Replacing antibody side chains against a Morganellaceae helix-turn-helix protein

The target is an HTH cro/C1-type domain-containing protein from Morganellaceae: MQLSGIYGCSTKPEHVHRHAIPNVKLIRKNFGMKQSEFAEMVGVSIRLVQSWEQNQRIPSGVALKMLFLIEKNPNIVDTLRSI

The starting binder is an antibody Fv with heavy and light variable domains: VH: DVQLQESGPSLVKPSQTLSLTCSVTGDSIALIFRSWIRKFPGNRLEYMGYVDEDDDTYYNPSLKSRISITRDTSKNQYYLDLNSVTTEDTATYYCANGMYVYWGQGTLVTVSA VL: DIVLTQSPATLSVTPGNSVSLSCRASQSIGMWLHWYQQKSHESPRLLIKFGNSLESGIPSRFSGSGSGTDFTLSINSVETEDFGMYFCQQTLVEYNTFGGGTKLEIK

Computed backbone of the complex, before any changes:
Amino acid sequence: MQLSGIYGCSTKPEHVHRHAIPNVKLIRKNFGMKQSEFAEMVGVSIRLVQSWEQNQRIPSGVALKMLFLIEKNPNIVDTLRSI
Amino acid sequence: DVQLQESGPSLVKPSQTLSLTCSVTGDSIALIFRSWIRKFPGNRLEYMGYVDEDDDTYYNPSLKSRISITRDTSKNQYYLDLNSVTTEDTATYYCANGMYVYWGQGTLVTVSA
Amino acid sequence: DIVLTQSPATLSVTPGNSVSLSCRASQSIGMWLHWYQQKSHESPRLLIKFGNSLESGIPSRFSGSGSGTDFTLSINSVETEDFGMYFCQQTLVEYNTFGGGTKLEIK
Repeated sequence: MQLSGIYGCSTKPEHVHRHAIPNVKLIRKNFGMKQSEFAEMVGVSIRLVQSWEQNQRIPSGVALKMLFLIEKNPNIVDTLRSI
Repeated sequence: DVQLQESGPSLVKPSQTLSLTCSVTGDSIALIFRSWIRKFPGNRLEYMGYVDEDDDTYYNPSLKSRISITRDTSKNQYYLDLNSVTTEDTATYYCANGMYVYWGQGTLVTVSA
Repeated sequence: DIVLTQSPATLSVTPGNSVSLSCRASQSIGMWLHWYQQKSHESPRLLIKFGNSLESGIPSRFSGSGSGTDFTLSINSVETEDFGMYFCQQTLVEYNTFGGGTKLEIK
């Protein structure tokens, strides 16, 4: 039950998770957003979005949790864009 | 207003290459995914693939050996080339943007001897 | 491939009555399902995104429900402009697929 993409695990000491890393590019394509618009919605820099999509960095921390929330309930995107 | 318009031949012979152009106005193609979708007789829709802002592509596996999607950002156009067509490639071809909110009018391409 | 099965293939209705159209996925797709309308001689028009979110500019008589494998498009009090084809689409994976369509026609 996952979007296509890179599969990985969180290695934080308090939280060990075995689940796929969200496919950022596919999520953004689903919303029809430019990288700049997606970055603004998630609350990160455009360079970070670019690095995720180029597989130069793996989403982590609060951003990863946000991406999982979006994956589980894509309808929150309208709320996210309004705040 | 964003508008997409397909252009190209309406008749192609078997074994030839089907080549279509999507002309875009009201939005730059340089910054977002651009897709091709076709509708066969009998109303079956098929996603063909996309080209993204980095010129990376995704192609439907059933078409991967025959399809090419490219773009020219200076003309704000993107293109579909489908090689070695057969009569089974007869369809209405659409260009569309990311979330498929904007679709072209569609162009019917008939493949027949 | 994720197969989407739409039923019925054709639905005849008298304007003013309500209808429901079904889309079933061969595996769970969460909420990554969208509904389109295509009238004769027109391009597809997005109606419902992500299972249940009404697209801007679409009349409120349209609604979507379901998640996972079973999805429903409902049209409350069908109007004459609603006749045409309806398609579902999944976008869970890069290889998007569409349902076979339901033709909504006047009874």

Residues are numbered sequentially along each chain, without an antibody numbering scheme. The site centers on a target helix bearing Lys25, Arg28, Lys29, Asn30 and Phe31. The heavy chain faces its basic side chains and the following loop, Gly32 to Lys34. The light chain covers target Asn30 and Phe31 and the helical stretch from Glu71 to Asn75.

All structures and binding changes here come from a computer model, and none is measured. Each trial modifies the current lead, initially the starting antibody, and is compared with it.

1. Light Glu94Thr replaces a CDR-L3 residue that rests against target Leu26. Predicted affinity holds steady, and the replacement is not kept. The shorter threonine only grazes Leu26, which suggests that this contact contributes little.

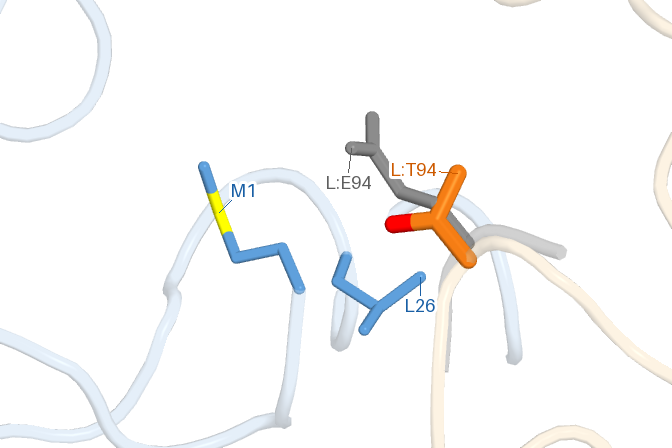
Light Glu94Thr near target Met1 and Leu26, with the old side chain gray, the new one orange and target residues blue. These views use one predicted model apiece and draw its polar contacts as dashes; the text counts only contacts that most of the models share.

2. Heavy Leu31Ser + light Phe50Met alters both chains. The CDR-H1 leucine touches target Lys34, while the CDR-L2 phenylalanine covers target Asn30, Phe31 and Pro74 and makes a backbone hydrogen bond to Asn75. The pair comes out level in the prediction and is set aside. Both new residues preserve those contacts, although heavy Ile32 loses target Gly32 and Met33. Methionine's flexible, nonpolar chain can apparently stand in for the ring.

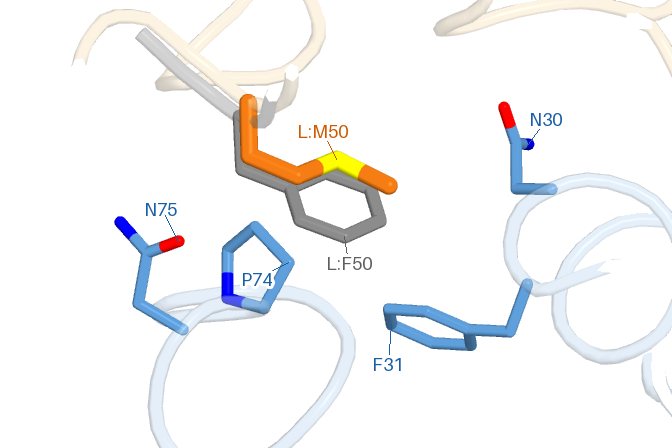
Light Phe50Met beside target Asn30, Phe31, Pro74 and Asn75.

3. Heavy Glu53Tyr + light Leu92Val replaces a CDR-H2 glutamate, salt-bridged to target Arg28 but close to the target's own Glu53, and a CDR-L3 leucine touching target Leu3. The modelled interaction is about as strong as before, so the lead stays. The pose shifts: the tyrosine only brushes target Arg28 and Gln35, while the valine meets target Ile6 and Tyr7 and pairs its backbone with that of Ile6. These gains may offset the lost salt bridge.

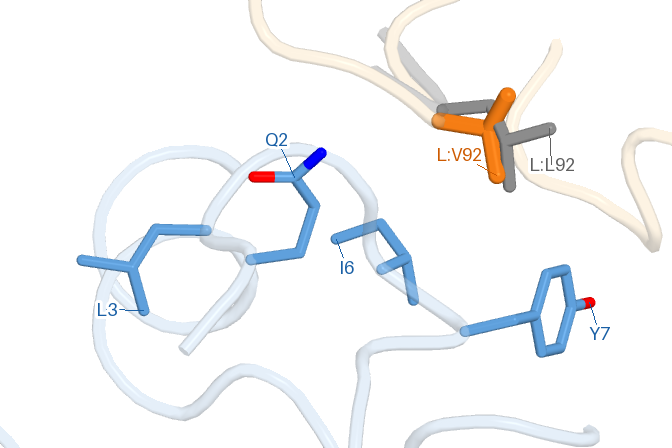
Light Leu92Val with target Gln2, Leu3, Ile6 and Tyr7.

4. Light Phe50Asp puts a carboxylate in place of the ring over target Asn30, Phe31 and Pro74. Predicted affinity falls, and phenylalanine stays. Aspartate reaches only Pro74 and Asn75, and the hydrogen bonds to Asn75 from this backbone and from light Ser53 disappear. Given that methionine is tolerated, this largely nonpolar patch probably needs a sizeable hydrophobic cover.

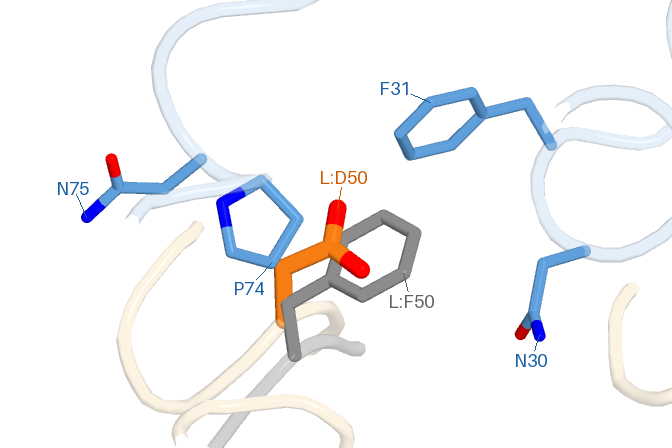
Light Phe50Asp beside target Asn30, Phe31, Pro74 and Asn75.

5. Light Ser53Ala removes a CDR-L2 hydroxyl from a residue that hydrogen-bonds to target Asn75. The prediction shows no real change, and the lead is retained. Alanine scarcely reaches Asn75, so the bond seems dispensable, making its loss an unlikely explanation for trial 4.

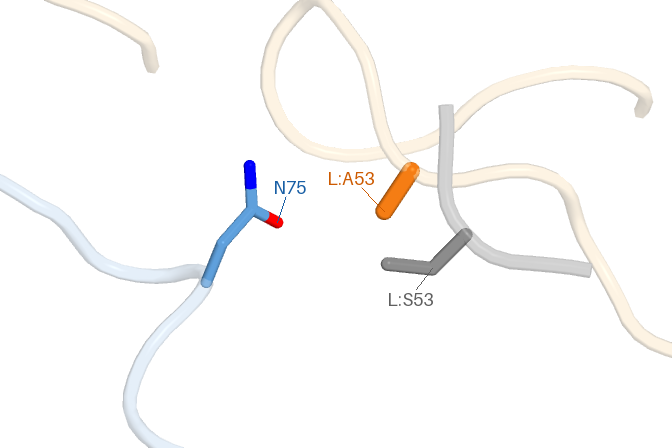
Light Ser53Ala next to target Asn75.

6. Heavy Leu31Ile moves the branch point of the side chain lying against target Lys34. This variant is expected to be a stronger binder and becomes the current lead. Isoleucine itself makes no lasting target contact. Elsewhere, heavy Met99 gains target Phe31, heavy Ile32 loses target Gly32, and heavy Glu53 no longer crowds target Glu53. That repulsion also vanishes in trial 2 without benefit, so the contacts offer no clear explanation; an indirect effect on loop shape is possible.

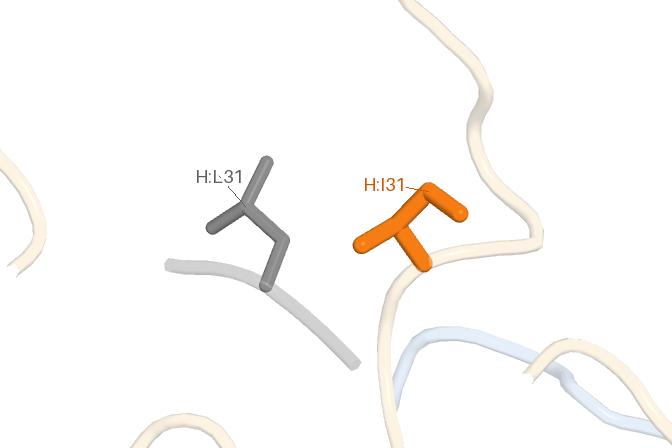
Heavy Leu31Ile, with the old binder laid onto the new pose and no target residue close enough to draw.

7. Heavy Phe33Tyr + light Asn52His changes a CDR-H1 ring lying against target Lys25, Arg28 and Lys29, and a CDR-L2 amide hydrogen-bonded to target Asn75. Predicted binding stays much the same, and neither replacement is carried forward. Tyrosine keeps only Lys29. Histidine just skims Asn75, but the backbone of light Ser53 now bonds to it, perhaps compensating.

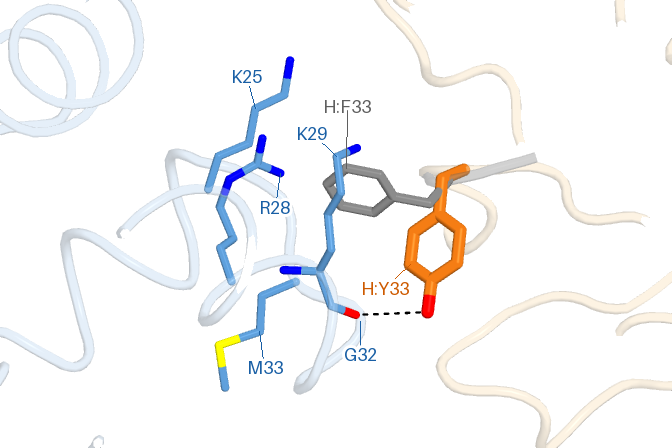
Heavy Phe33Tyr with target Lys25, Arg28, Lys29, Gly32 and Met33.

8. Heavy Gly98Ser adds a side chain at a CDR-H3 position with no stable target contact. It comes out even in the prediction, leaving the lead in place. Serine only grazes target Lys29 and Gly32, so there seems to be room for it but little to gain.

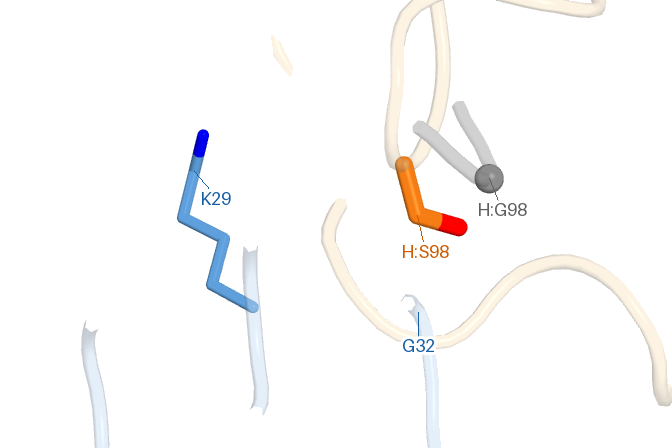
Heavy Gly98Ser near target Lys29 and Gly32.

9. Heavy Tyr50Gln exchanges the CDR-H2 ring against target Lys29 for a flexible amide. The result is a poorer predicted binder and is dropped. Glutamine still touches Lys29, so the difference probably lies in the quality of the contact. An aromatic face can support lysine's hydrocarbon chain and attract its positive charge in ways an amide cannot match.

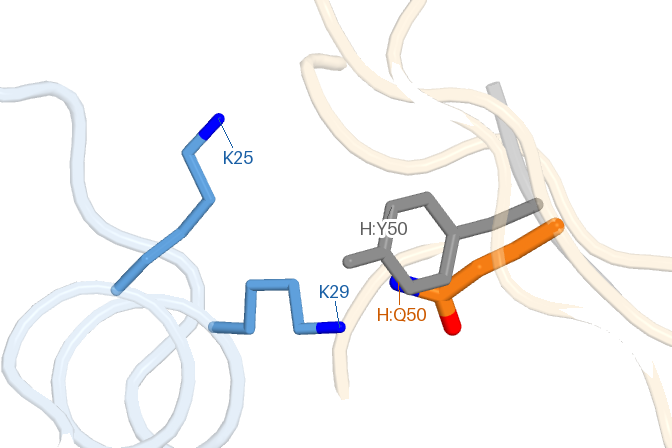
Heavy Tyr50Gln beside target Lys25 and Lys29.

10. Heavy Asp52Gln + light Val93Tyr replaces a CDR-H2 aspartate salt-bridged to target Lys25 and a CDR-L3 valine at the fringe of target Leu26. The modelled interaction gets weaker, and the pair is discarded. Glutamine hydrogen-bonds to target Arg28 instead, while tyrosine reaches target Ser4 and Gly5. Losing a charge pair on this basic surface is a plausible cause, but neither replacement is tested alone.

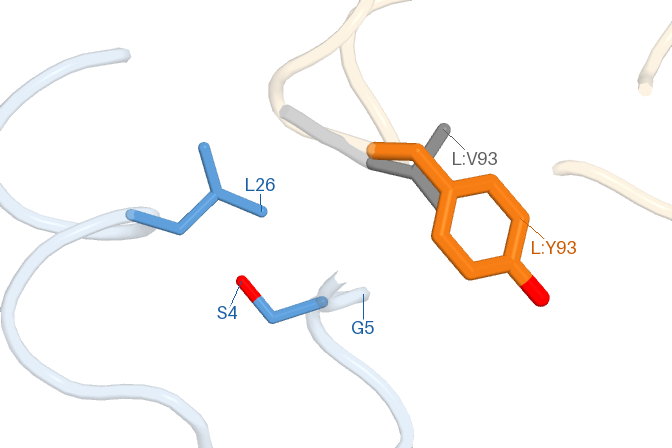
Light Val93Tyr with target Ser4, Gly5 and Leu26, the old binder laid onto the new pose.

11. Heavy Phe33Ala + light Met31Gly trims the ring against target Lys25, Arg28 and Lys29, and the CDR-L1 methionine against target Asn73 and Pro74. The pair comes out behind in the prediction, so the lead stands. Alanine has no steady contact, and glycine hardly meets Pro74. Target Lys29 trades its hydrogen bond with heavy Tyr100 for bonds with heavy Tyr50 and Asp52, while light Phe50 loses target Asn30 and its bond to Asn75. Either truncation could be responsible.

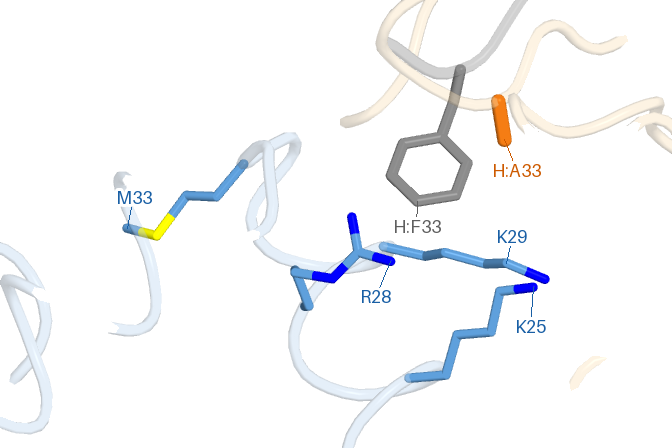
Heavy Phe33Ala with target Lys25, Arg28, Lys29 and Met33.

12. Heavy Phe33Gly removes the side chain against target Lys25, Arg28 and Lys29, this time alone. It is expected to be a weaker binder and is not adopted. Glycine makes no lasting contact, and target Lys29 again leaves heavy Tyr100 for a salt bridge with heavy Asp52. Heavy Met99 also loses target Phe31. The ring's bulk against the long basic side chains appears to matter, and the new salt bridge does not make up for it.

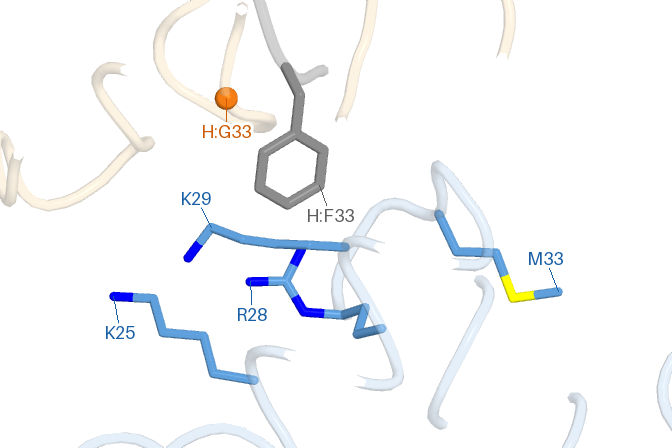
Heavy Phe33Gly with target Lys25, Arg28, Lys29 and Met33.

13. Heavy Phe33Tyr + light Asn52Val revisits the ring on the target's basic helix and the amide bonded to target Asn75. Predicted affinity is essentially unchanged, as is the lead. Tyrosine again keeps Lys29, valine only brushes Asn75, and heavy Tyr100 loses its bond to Lys29. Keeping a ring at heavy 33 therefore seems more important than either hydrogen bond.

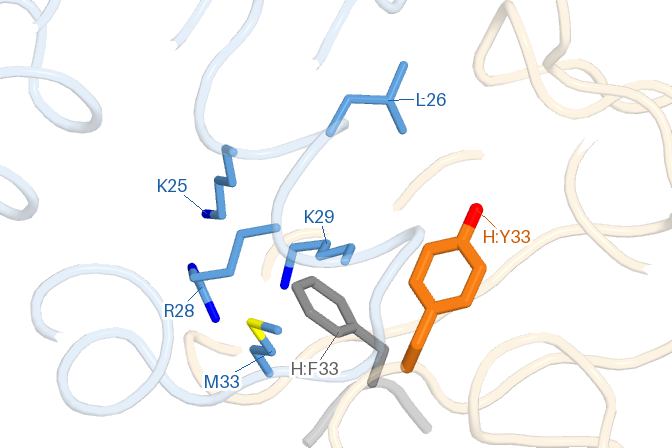
Heavy Phe33Tyr with target Lys25, Leu26, Arg28, Lys29 and Met33.

14. Heavy Ile32Val + heavy Met99Thr shortens a CDR-H1 residue touching target Met33 and Lys34 and a CDR-H3 residue touching target Asn30 and Phe31. Predicted affinity rises, and this becomes the current lead, with heavy Ile31 retained. Valine adds target Gly32 to its contacts, threonine keeps Phe31, and the backbone of heavy Gly98 gains a hydrogen bond to target Lys29. Smaller side chains may let the loops settle closer, though the credit cannot be divided between them.

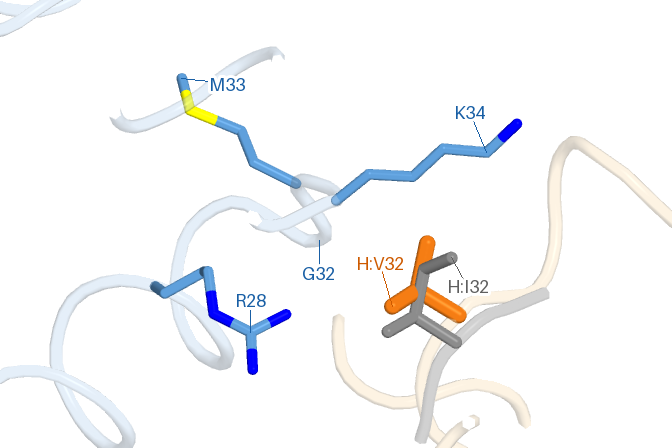
Heavy Ile32Val with target Arg28, Gly32, Met33 and Lys34.

15. Light Met31Leu alters the side chain now resting on target Pro74. The prediction puts it on a par with the lead, and methionine is kept. Leucine makes the same contact, suggesting that either nonpolar chain suits the proline ring.

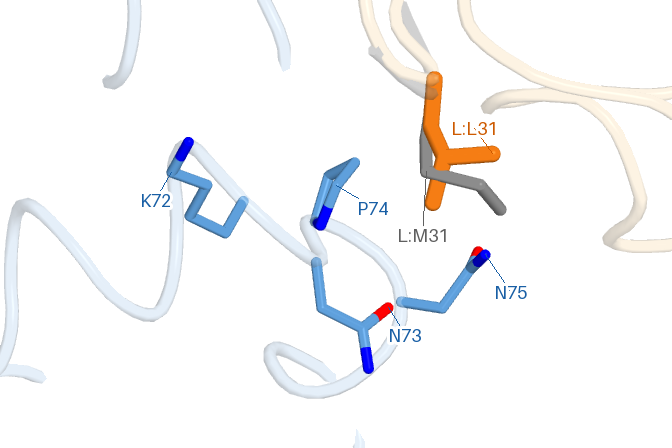
Light Met31Leu beside target Lys72, Asn73, Pro74 and Asn75.

16. Heavy Asp54Asn neutralizes a CDR-H2 residue in faint contact with target Gln35. The modelled interaction neither strengthens nor weakens appreciably, so the lead remains. Asparagine forms a hydrogen bond to Gln35, but at the rim of an interface such a bond may merely replace one with water.

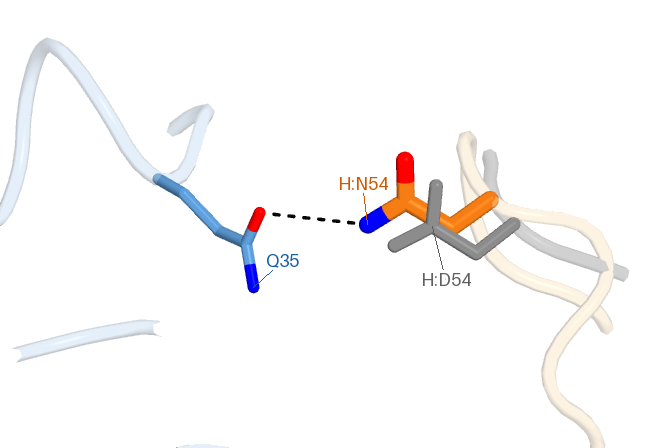
Heavy Asp54Asn next to target Gln35.

17. Light Met31Leu + light Val93Thr changes the methionine on target Pro74 and the valine skirting target Leu26. This is an equally good predicted binder, near enough, and does not displace the lead. Leucine touches target Asn73 and Pro74, while threonine remains marginal to Leu26. Both positions appear to accept replacements of similar size.

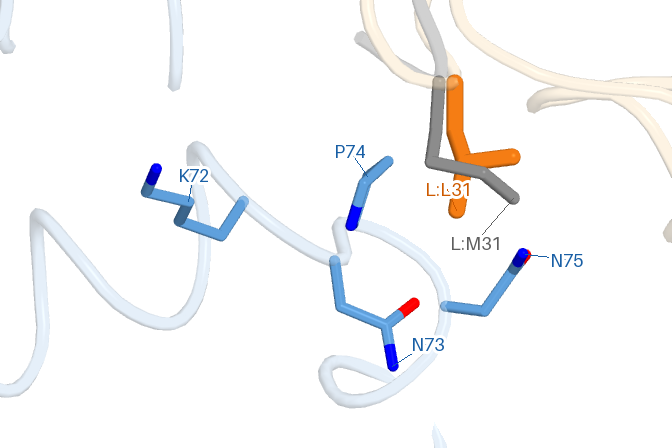
Light Met31Leu, from the paired replacement, beside target Lys72, Asn73, Pro74 and Asn75.

The best design overall is that of trial 14, carrying heavy Leu31Ile + heavy Ile32Val + heavy Met99Thr. It has a confidently modelled interface and is a far better predicted binder than the starting antibody: VH: DVQLQESGPSLVKPSQTLSLTCSVTGDSIAIVFRSWIRKFPGNRLEYMGYVDEDDDTYYNPSLKSRISITRDTSKNQYYLDLNSVTTEDTATYYCANGTYVYWGQGTLVTVSA VL: DIVLTQSPATLSVTPGNSVSLSCRASQSIGMWLHWYQQKSHESPRLLIKFGNSLESGIPSRFSGSGSGTDFTLSINSVETEDFGMYFCQQTLVEYNTFGGGTKLEIK

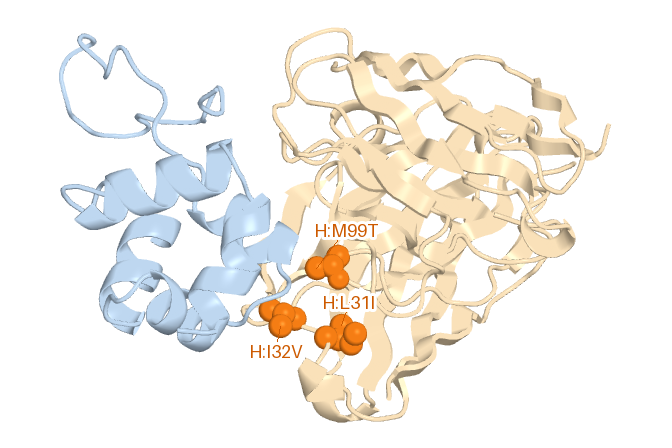
The final complex, with the target pale blue, the binder pale orange and side chains that differ from the start as orange spheres.

Against this target, the predictions favor aromatic rings at heavy 33 and 50, supporting target Lys29 and its basic neighbors. Acidic residues at heavy 52, 53 and 56 complement target Lys25 and Arg28, although none is tested alone and the loss of heavy Glu53 is tolerated in one pairing. Light 50 needs a large nonpolar side chain over target Phe31 and Pro74. Light Trp32 and Thr91, never varied, also hold the region around target Asn30.

The predicted gains come from compact, beta-branched residues in the heavy loops: isoleucine at 31, then valine at 32 together with threonine at 99. Peripheral hydrogen bonds to target Gln35 and Asn75 appear to offer little. The predictions argue against stripping the ring from heavy 33, exchanging heavy Tyr50 for glutamine, or placing a short acidic side chain at light 50.